# Minibinder variants against a DUF4375 domain-containing protein

Target, a DUF4375 domain-containing protein from Bacteroidota: MDIIEHHWLRGDYRAESLSQIISGLENSINSLKLRTEANGWYDALWFLEDSEPIYGLAFIAFQNYINGTIKDFYETTDEKIRYYRLQPNLGNFQKSNIELIIGLANYIKHKEDEKLHNGTKVILECFGLNNFDEIDKSPIFKGLDLLNNEWNLFEVLKIVMEWRKLLFENYIEQFS

Starting minibinder, 69 residues: MTKKKLFKFFKKLMKLIKANDDTDEAKKIVDSKLAKFISDNPGDLDDENLLILEETKAVSDKAIKKKAQ

The two are predicted to dock like this:
């Protein structure tokens, strides 16, 4: 096995808590899914309404991990947009998976304010996430569709972990 | 011994390599710092921690070699 791969996997002191958070949030989502299967009166719109903040917390957890990891390697987040772009652009869009995750986290944090930051608006517009009023068209669910069409938070976690590998590789390149 | 402390030690070695244009001197400093870190933490380093330090040494040696090119 590659010694460098072992160091980066074992030395990630943020990974276990993130994984535990995502597991807990997936369990909460699954409980709501079972409610829709067991009760005819608990419909899809109620599921979306109840689950949106749960998925939103997952995006906040991903954002905290991403920014914390950038700070771990580079000691600042001043150039964070540069590092968000280490992964290629998502599909035919002009921004990466990581930029989408950051935009969704900022959206959920501030959606009750009337003052979304301009950078967040730019990200959401890039991905065609323009509807803030209808729950079935929420940026959270449309963003999940783009990241993983089954809305599987562990698949989003894999995207974030692959990005951390790129960040580590980018960090060690500067010491040549 | 925490993973965070091991990560901070790794970062310290990378910064020492970056600051030293003399790669032979960087090698000597890195080897000295690794030996001192082990001797300063007796009983705190289980087998898993020692494996992480061996990986840290490998990454450091690779960075020094690449800088010398």
């Amino acid at each position: 096995m590659d010694i460098i791969e072992h160091h980066w996997l074992r030395g990630d002191y943020r990974a276990e808590s993130l994984s535990q958070i995502i597991s807990g949030l997936e369990n909460s989502i699954n409980s709501l899914k079972l409610r829709t299967e067991a009760n005819g009166w608990y419909d899809a719109l109620w599921f979306l309404e109840d689950s949106e903040p749960i998925y939103g917390l997952a995006f906040i957890a991903f954002q905290n991990y991403i920014n914390g990891t950038i700070k771990d390697f580079y000691e600042t987040t001043d150039e964070k947009i540069r590092y968000y772009r280490l992964q290629p652009n998502l599909g035919n869009f002009q921004k990466s998976n990581i930029e989408l995750i950051i935009g969704l986290a900022n959206y959920i944090k501030h959606k009750e304010d009337e003052k979304l930051h301009n950078g967040t608006k730019v990200i959401l517009e890039c991905f065609g996430l323009n509807n803030f009023d209808e729950i079935d068209k929420s940026p959270i669910f449309k963003g999940l569709d783009l990241l993983n069409n089954e809305w599987n938070l562990f698949e989003v976690l894999k995207i974030v972990m692959e990005w951390r590998k790129l960040l580590f590789e980018n960090y060690i390149e500067q010491f040549s | 011994m925490t993973k965070k402390k091991l990560f901070k030690f790794f970062k310290k070695l990378m910064k020492l390599i970056k600051a030293n244009d003399d790669t032979d001197e960087a090698k000597k400093i890195v080897d000295s710092k690794l030996a001192k870190f082990i001797s300063d933490n007796p009983g705190d380093l289980d087998d898993e921690n020692l494996l992480i330090l061996e990986e840290t040494k490998a990454v450091s040696d690779k960075a020094i070699k690449k800088k010398a090119q």

The site was mostly helical. Helix 1 of the starting binder lay against the target's aromatic Tyr13, Phe73, Tyr171 and Phe175 and its acidic Asp72 and Glu75. Binder helix 3 ran along target Ile3, Ile4, His6, His7 and Arg10, and reached the target's C-terminal Ser176.

All structures and binding outcomes here were computed, not measured. Each design was made from, and compared with, the best one so far, called the working design.

## Lys67Met

Binder Lys67, near the end of helix 3, only grazed target Phe175 and Ser176. Given Lys67Met, the model expected greatly improved binding, and this became the working design.

Met67 packed against target Phe175, and their backbones formed a hydrogen bond. Binder Ile17, Lys18 and Val59 gained contacts with target Phe175, Gln174 and Phe168, respectively, while binder Lys66 left target Ser176. A flexible, uncharged side chain probably suited the aromatic ring better than lysine did.

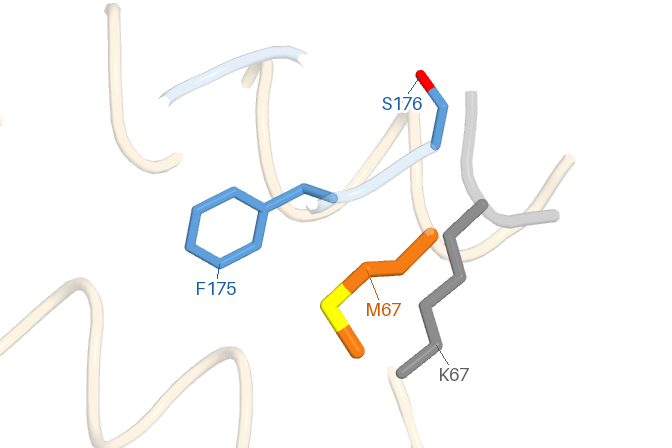
Lys67Met beside target Phe175 and Ser176, with the old side chain gray, the new one orange and target residues blue. Here and below, any dashes link polar atoms that lie close in one sampled model; the text counts only contacts that most of the models share.

## Lys4Gly

In helix 1, binder Lys4 rested on target Tyr13. With Lys4Gly, predicted binding deteriorated, so Lys4 stayed.

Gly4 hardly reached the tyrosine, and binder Phe10 lost contact with target Phe168. Glycine offers no side chain for packing and may also have loosened the start of the helix.

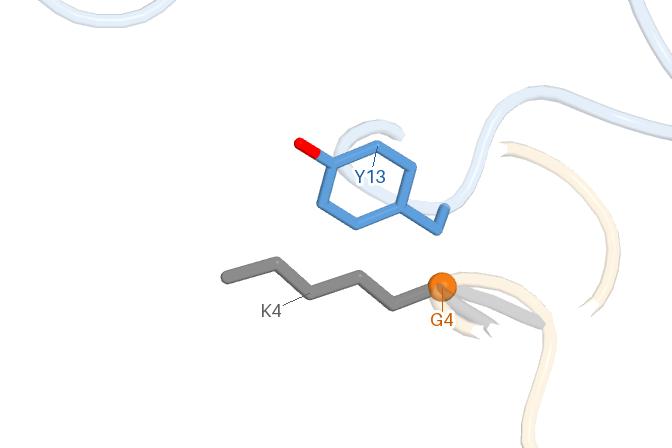
Lys4Gly beside target Tyr13.

## Lys3Gly

The neighboring binder Lys3 also lay against target Tyr13. The Lys3Gly variant's computed affinity decreased sharply, and the change was dropped.

Gly3 merely brushed target Arg10, Gly11 and Tyr13. Losses elsewhere included the salt bridge from binder Glu55 to target Arg10 and the packing of binder Ile17 on target Phe175, suggesting that Lys3 helped position the whole binder.

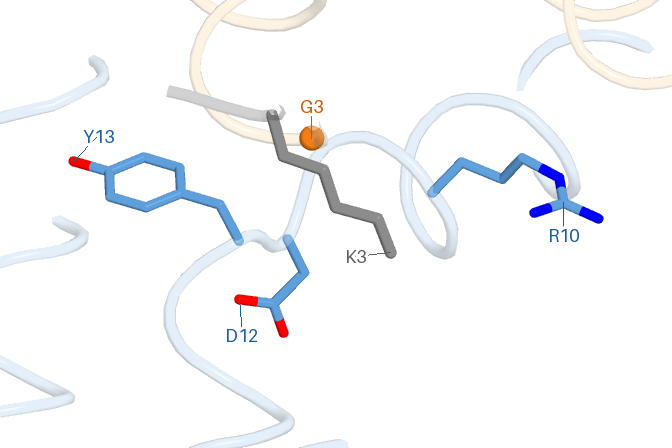
Lys3Gly with target Arg10, Asp12 and Tyr13.

## Lys11Arg

Binder Lys11, in helix 1, hydrogen-bonded to the backbone of target Asp72 and Phe73, packed against Phe73 and Tyr171, and formed a salt bridge with Glu75. The predicted effect of Lys11Arg on binding was about neutral, and the working design kept lysine.

Arg11 preserved those contacts and added a hydrogen bond to target Tyr171. Either long, positive side chain apparently could serve the backbone carbonyls and nearby carboxylate in this setting.

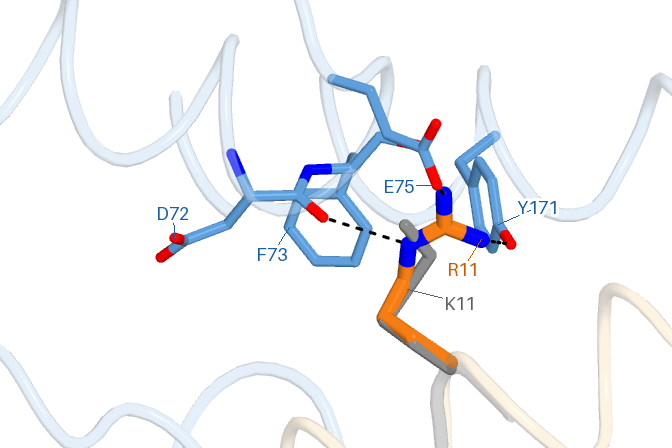
Lys11Arg among target Asp72, Phe73, Glu75 and Tyr171.

## Ala63Trp

Binder Ala63, in helix 3, sat against target Phe175. In silico, the Ala63Trp variant's affinity declined steeply, so alanine remained.

Trp63 packed against target Ile172 instead. Binder Met14, Ile17 and Lys18 lost their respective contacts with target Tyr171, Phe175 and Gln174. The bulky indole probably wedged this end of the target away from helix 1.

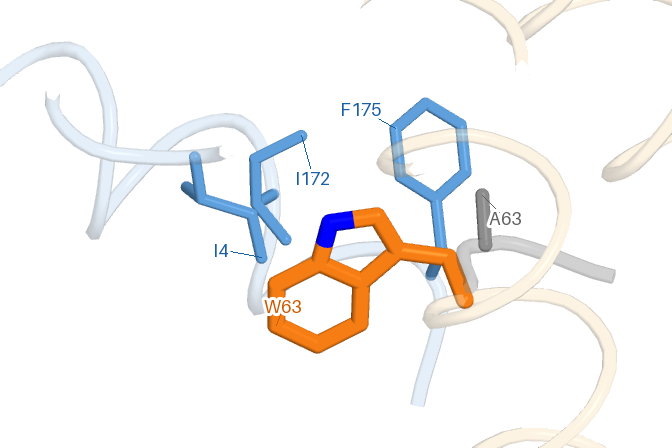
Ala63Trp with target Ile4, Ile172 and Phe175.

## Met67Trp

Binder Met67 held target Phe175 through packing and a backbone hydrogen bond. Met67Trp was predicted to give a much poorer binder and was not kept.

Trp67 scarcely met that phenylalanine, and the hydrogen bond disappeared. Binder Ile17 and Lys18 also lost the contacts they had gained alongside methionine. Hydrophobicity alone seemed insufficient: a large, rigid ring probably could not fit where a slender chain did.

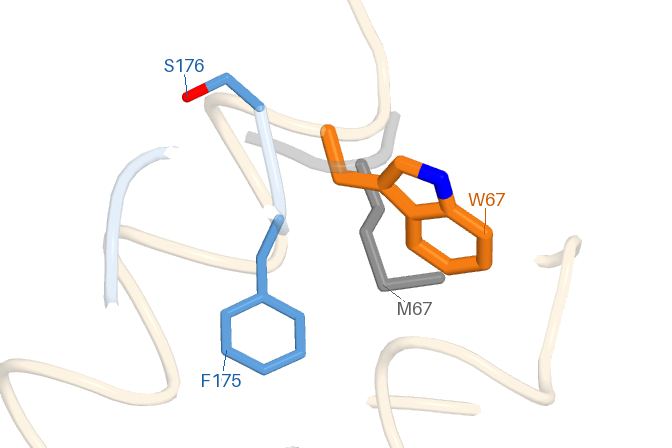
Met67Trp beside target Phe175 and Ser176.

## Glu55Asp

Binder Glu55, in helix 3, lay across target Ile3, His7 and Arg10 and formed a salt bridge with the arginine. Given Glu55Asp, the model expected essentially unaltered binding, and Glu55 stayed.

The shorter Asp55 packed only against target His7 but retained the salt bridge, suggesting that charge mattered more than reach.

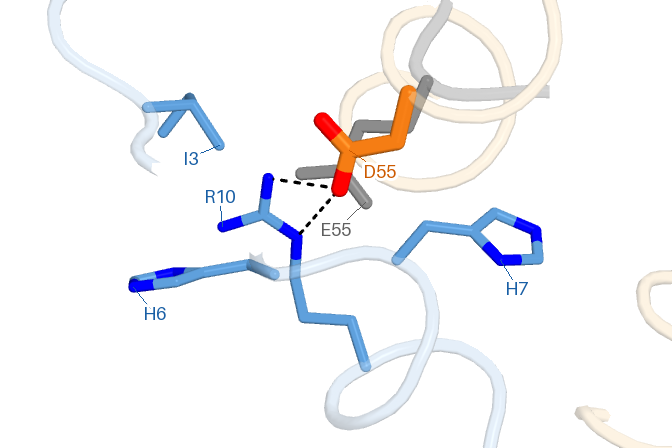
Glu55Asp with target Ile3, His6, His7 and Arg10.

## Phe7Met and Ile52Arg

Binder Phe7, in helix 1, nestled among target Tyr13, Asp72 and Phe73, while binder Ile52, in helix 3, touched target Arg10. The modelled effect of Phe7Met with Ile52Arg was strongly negative, and neither was kept.

The binder could not be placed reliably, leaving its new contacts unknown. Losing aromatic packing or setting a positive charge beside target Arg10 could each have hurt, but the two were not separated.

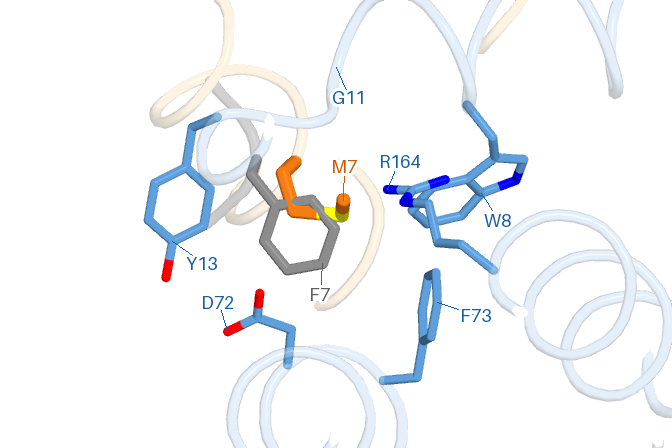
Phe7Met with nearby target residues, including Tyr13, Asp72 and Phe73.

## Lys4Ala and Ala63Leu

Binder Lys4 contacted target Tyr13, and binder Ala63 contacted target Phe175. With Lys4Ala and Ala63Leu, predicted binding deteriorated, leaving the working design unchanged.

Ala4 still touched the tyrosine, and Leu63 reached target Ile172 as well as Phe175. However, binder Ile17, Val59 and Lys66 lost packing on the target's C-terminal helix. Crowding at position 63 would agree with the tryptophan result, although shortening Lys4 may have contributed.

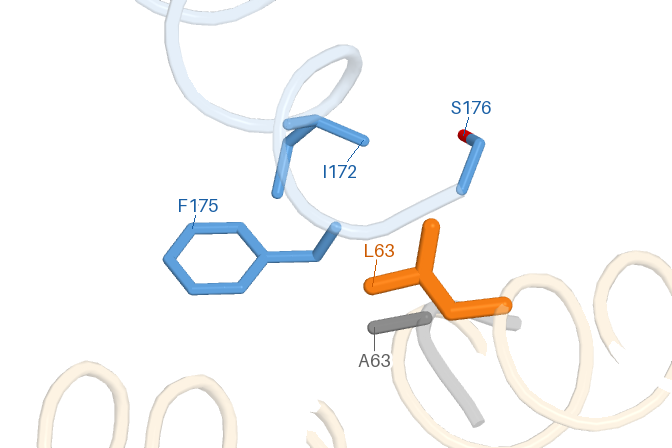
Ala63Leu with target Ile172, Phe175 and Ser176.

## Ile52Leu and Lys66His

Binder Ile52 leaned on target Arg10. Farther along helix 3, Lys66 packed against target Ile172 and Phe175 and formed a salt bridge with Glu173. With Ile52Leu and Lys66His, computed affinity decreased greatly, and both changes were dropped.

Leu52 still met the arginine, but His66 touched only target Ser176, and binder Met67 lost its hold on target Phe175. This pattern pointed toward the histidine, though neither change was tested alone.

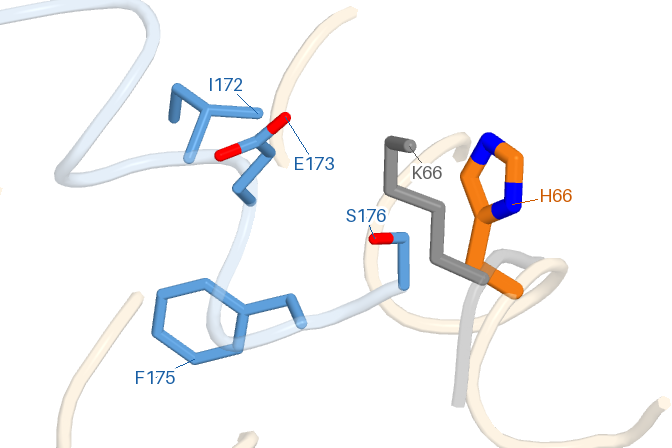
Lys66His with target Ile172, Glu173, Phe175 and Ser176.

## Lys8Ile

Binder Lys8, in helix 1, had no consistent contact with the target. The predicted effect of Lys8Ile on binding was positive, and it joined Met67 in the working design.

Ile8 made no lasting contact either, and binder Phe10 lost its packing on target Phe168. The contacts did not explain the gain.

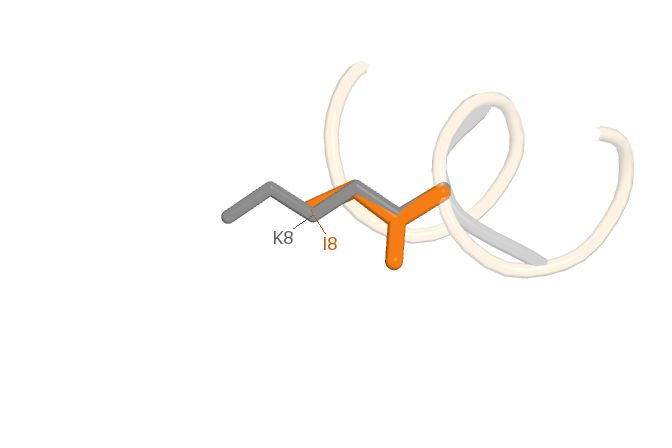
Lys8Ile, with no target residue close enough to draw.

## Lys11Arg and Lys18Val

Binder Lys11 engaged target Asp72, Phe73, Glu75 and Tyr171. Later in helix 1, Lys18 hydrogen-bonded to target Gln174 and lay against Phe175. In silico, affinity with Lys11Arg and Lys18Val fell far below that of the working design, so both lysines stayed.

Val18 kept the packing but lost the hydrogen bond. Arg11 now lacked the salt bridge to target Glu75 and the contacts with Phe73 and Tyr171. Because Lys11Arg alone had been neutral in an earlier background, the valine or the combination was the likelier cause.

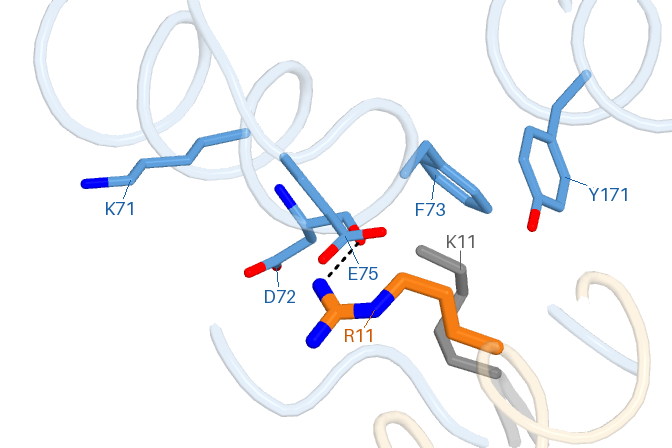
Lys11Arg with target Lys71, Asp72, Phe73, Glu75 and Tyr171.

## Lys3Met

In this working design, binder Lys3 both rested on target Tyr13 and hydrogen-bonded to the backbone of target Arg10. Lys3Met was predicted to make a far poorer binder and was set aside.

No dependable binding arrangement emerged. Methionine has roughly lysine's length but lacks its amine, so this result and the glycine one suggested that the charged, hydrogen-bonding tip mattered.

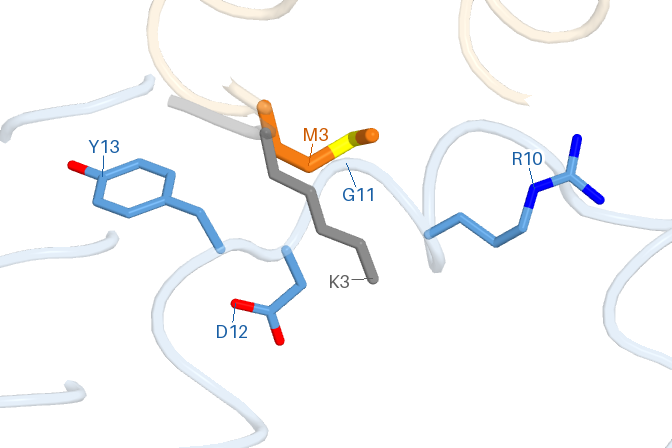
Lys3Met with target Arg10, Gly11, Asp12 and Tyr13.

## Leu51Lys and Glu54Pro

In helix 3, binder Leu51 packed against target Arg10, and binder Glu54 skimmed target Ile3. Given Leu51Lys and Glu54Pro, the model expected greatly diminished binding, and neither was carried forward.

The binder's position was too uncertain to assign contacts. Lysine might have repelled target Arg10, and proline, which lacks a backbone amide hydrogen, might have disrupted the helix.

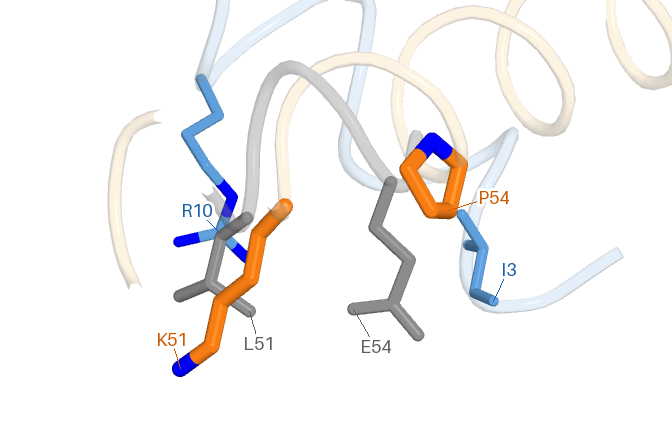
Leu51Lys and Glu54Pro laid onto the earlier design's pose, with target Ile3 and Arg10.

## Phe7Arg and Glu55Met

Binder Phe7 sat among target Tyr13, Asp72 and Phe73. Binder Glu55 paired with target Arg10 and also touched Ile3, His6 and His7. With Phe7Arg and Glu55Met, predicted binding deteriorated severely, and the working design stood.

The model gave no trustworthy placement. Putting a charge among aromatic rings and removing a salt bridge were both plausible causes.

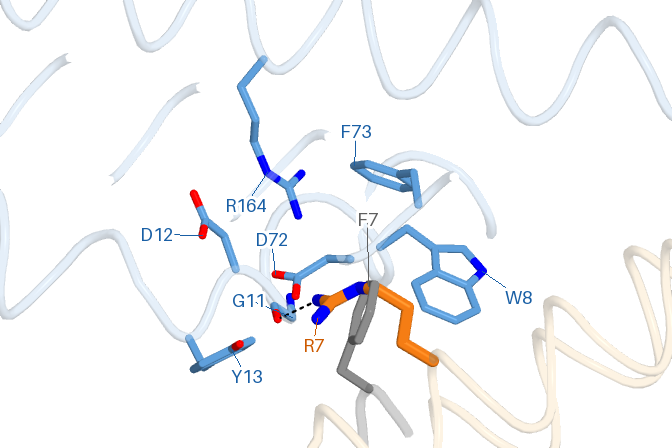
Phe7Arg with nearby target residues, including Tyr13, Asp72, Phe73 and Arg164.

## Pro42Ala and Lys66Leu

Binder Pro42, in helix 2, made no regular contact with the target. Binder Lys66 packed against target Ile172 and Phe175, with a salt bridge to Glu173 and a hydrogen bond to Ser176. With Pro42Ala and Lys66Leu, computed affinity increased, and both changes were kept.

Ala42 likewise had no stable target contact, while Leu66 retained the packing without the polar bonds. Leucine may have suited this hydrophobic surface, or alanine may have steadied helix 2; their contributions were not isolated.

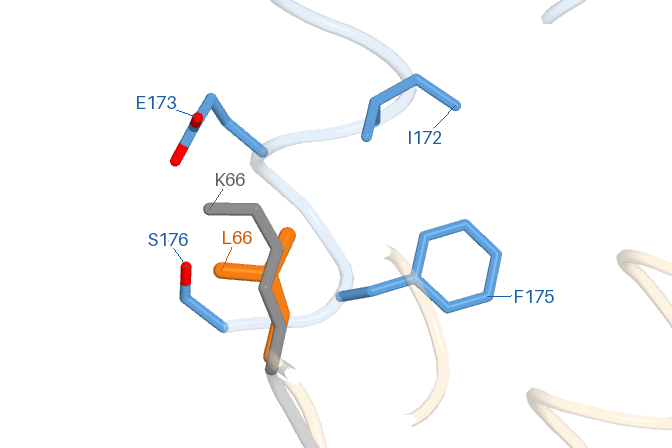
Lys66Leu with target Ile172, Glu173, Phe175 and Ser176.

## Lys8Ile, Pro42Ala, Lys66Leu and Lys67Met together

The best design overall carried these four changes. It was predicted to bind far better than the starting minibinder, with a confidently modelled interface.

Final sequence: MTKKKLFIFFKKLMKLIKANDDTDEAKKIVDSKLAKFISDNAGDLDDENLLILEETKAVSDKAIKLMAQ

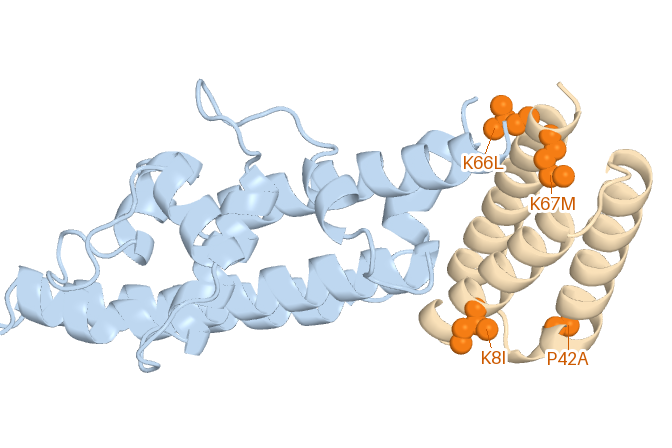
The final complex, with the target pale blue, the binder pale orange and side chains that differ from the start as orange spheres.

## What the predictions favored

The predictions favored a snug hydrophobic cluster around target Phe175, built from binder Met14, Ile17, a small Ala63, Leu66 and a flexible Met67. Beside it, binder Lys18 supplied a hydrogen bond to target Gln174.

Elsewhere on helix 1, they favored lysines at binder positions 3 and 4 against target Tyr13, and a long positive side chain at 11 for target Glu75 and the nearby backbone. The best design also retained aromatic Phe7 against target Tyr13 and Phe73. On helix 3, it met target Arg10 with aliphatic residues at 51 and 52 and an acid at 55, where glutamate and aspartate had fared alike.

Single changes argued against glycine at binder position 3 or 4, methionine at 3, and tryptophan at 63 or 67. Paired changes argued, less specifically, against replacing Phe7, removing the acid at 55, placing positive charges near target Arg10, or introducing valine at 18, proline at 54 or histidine at 66.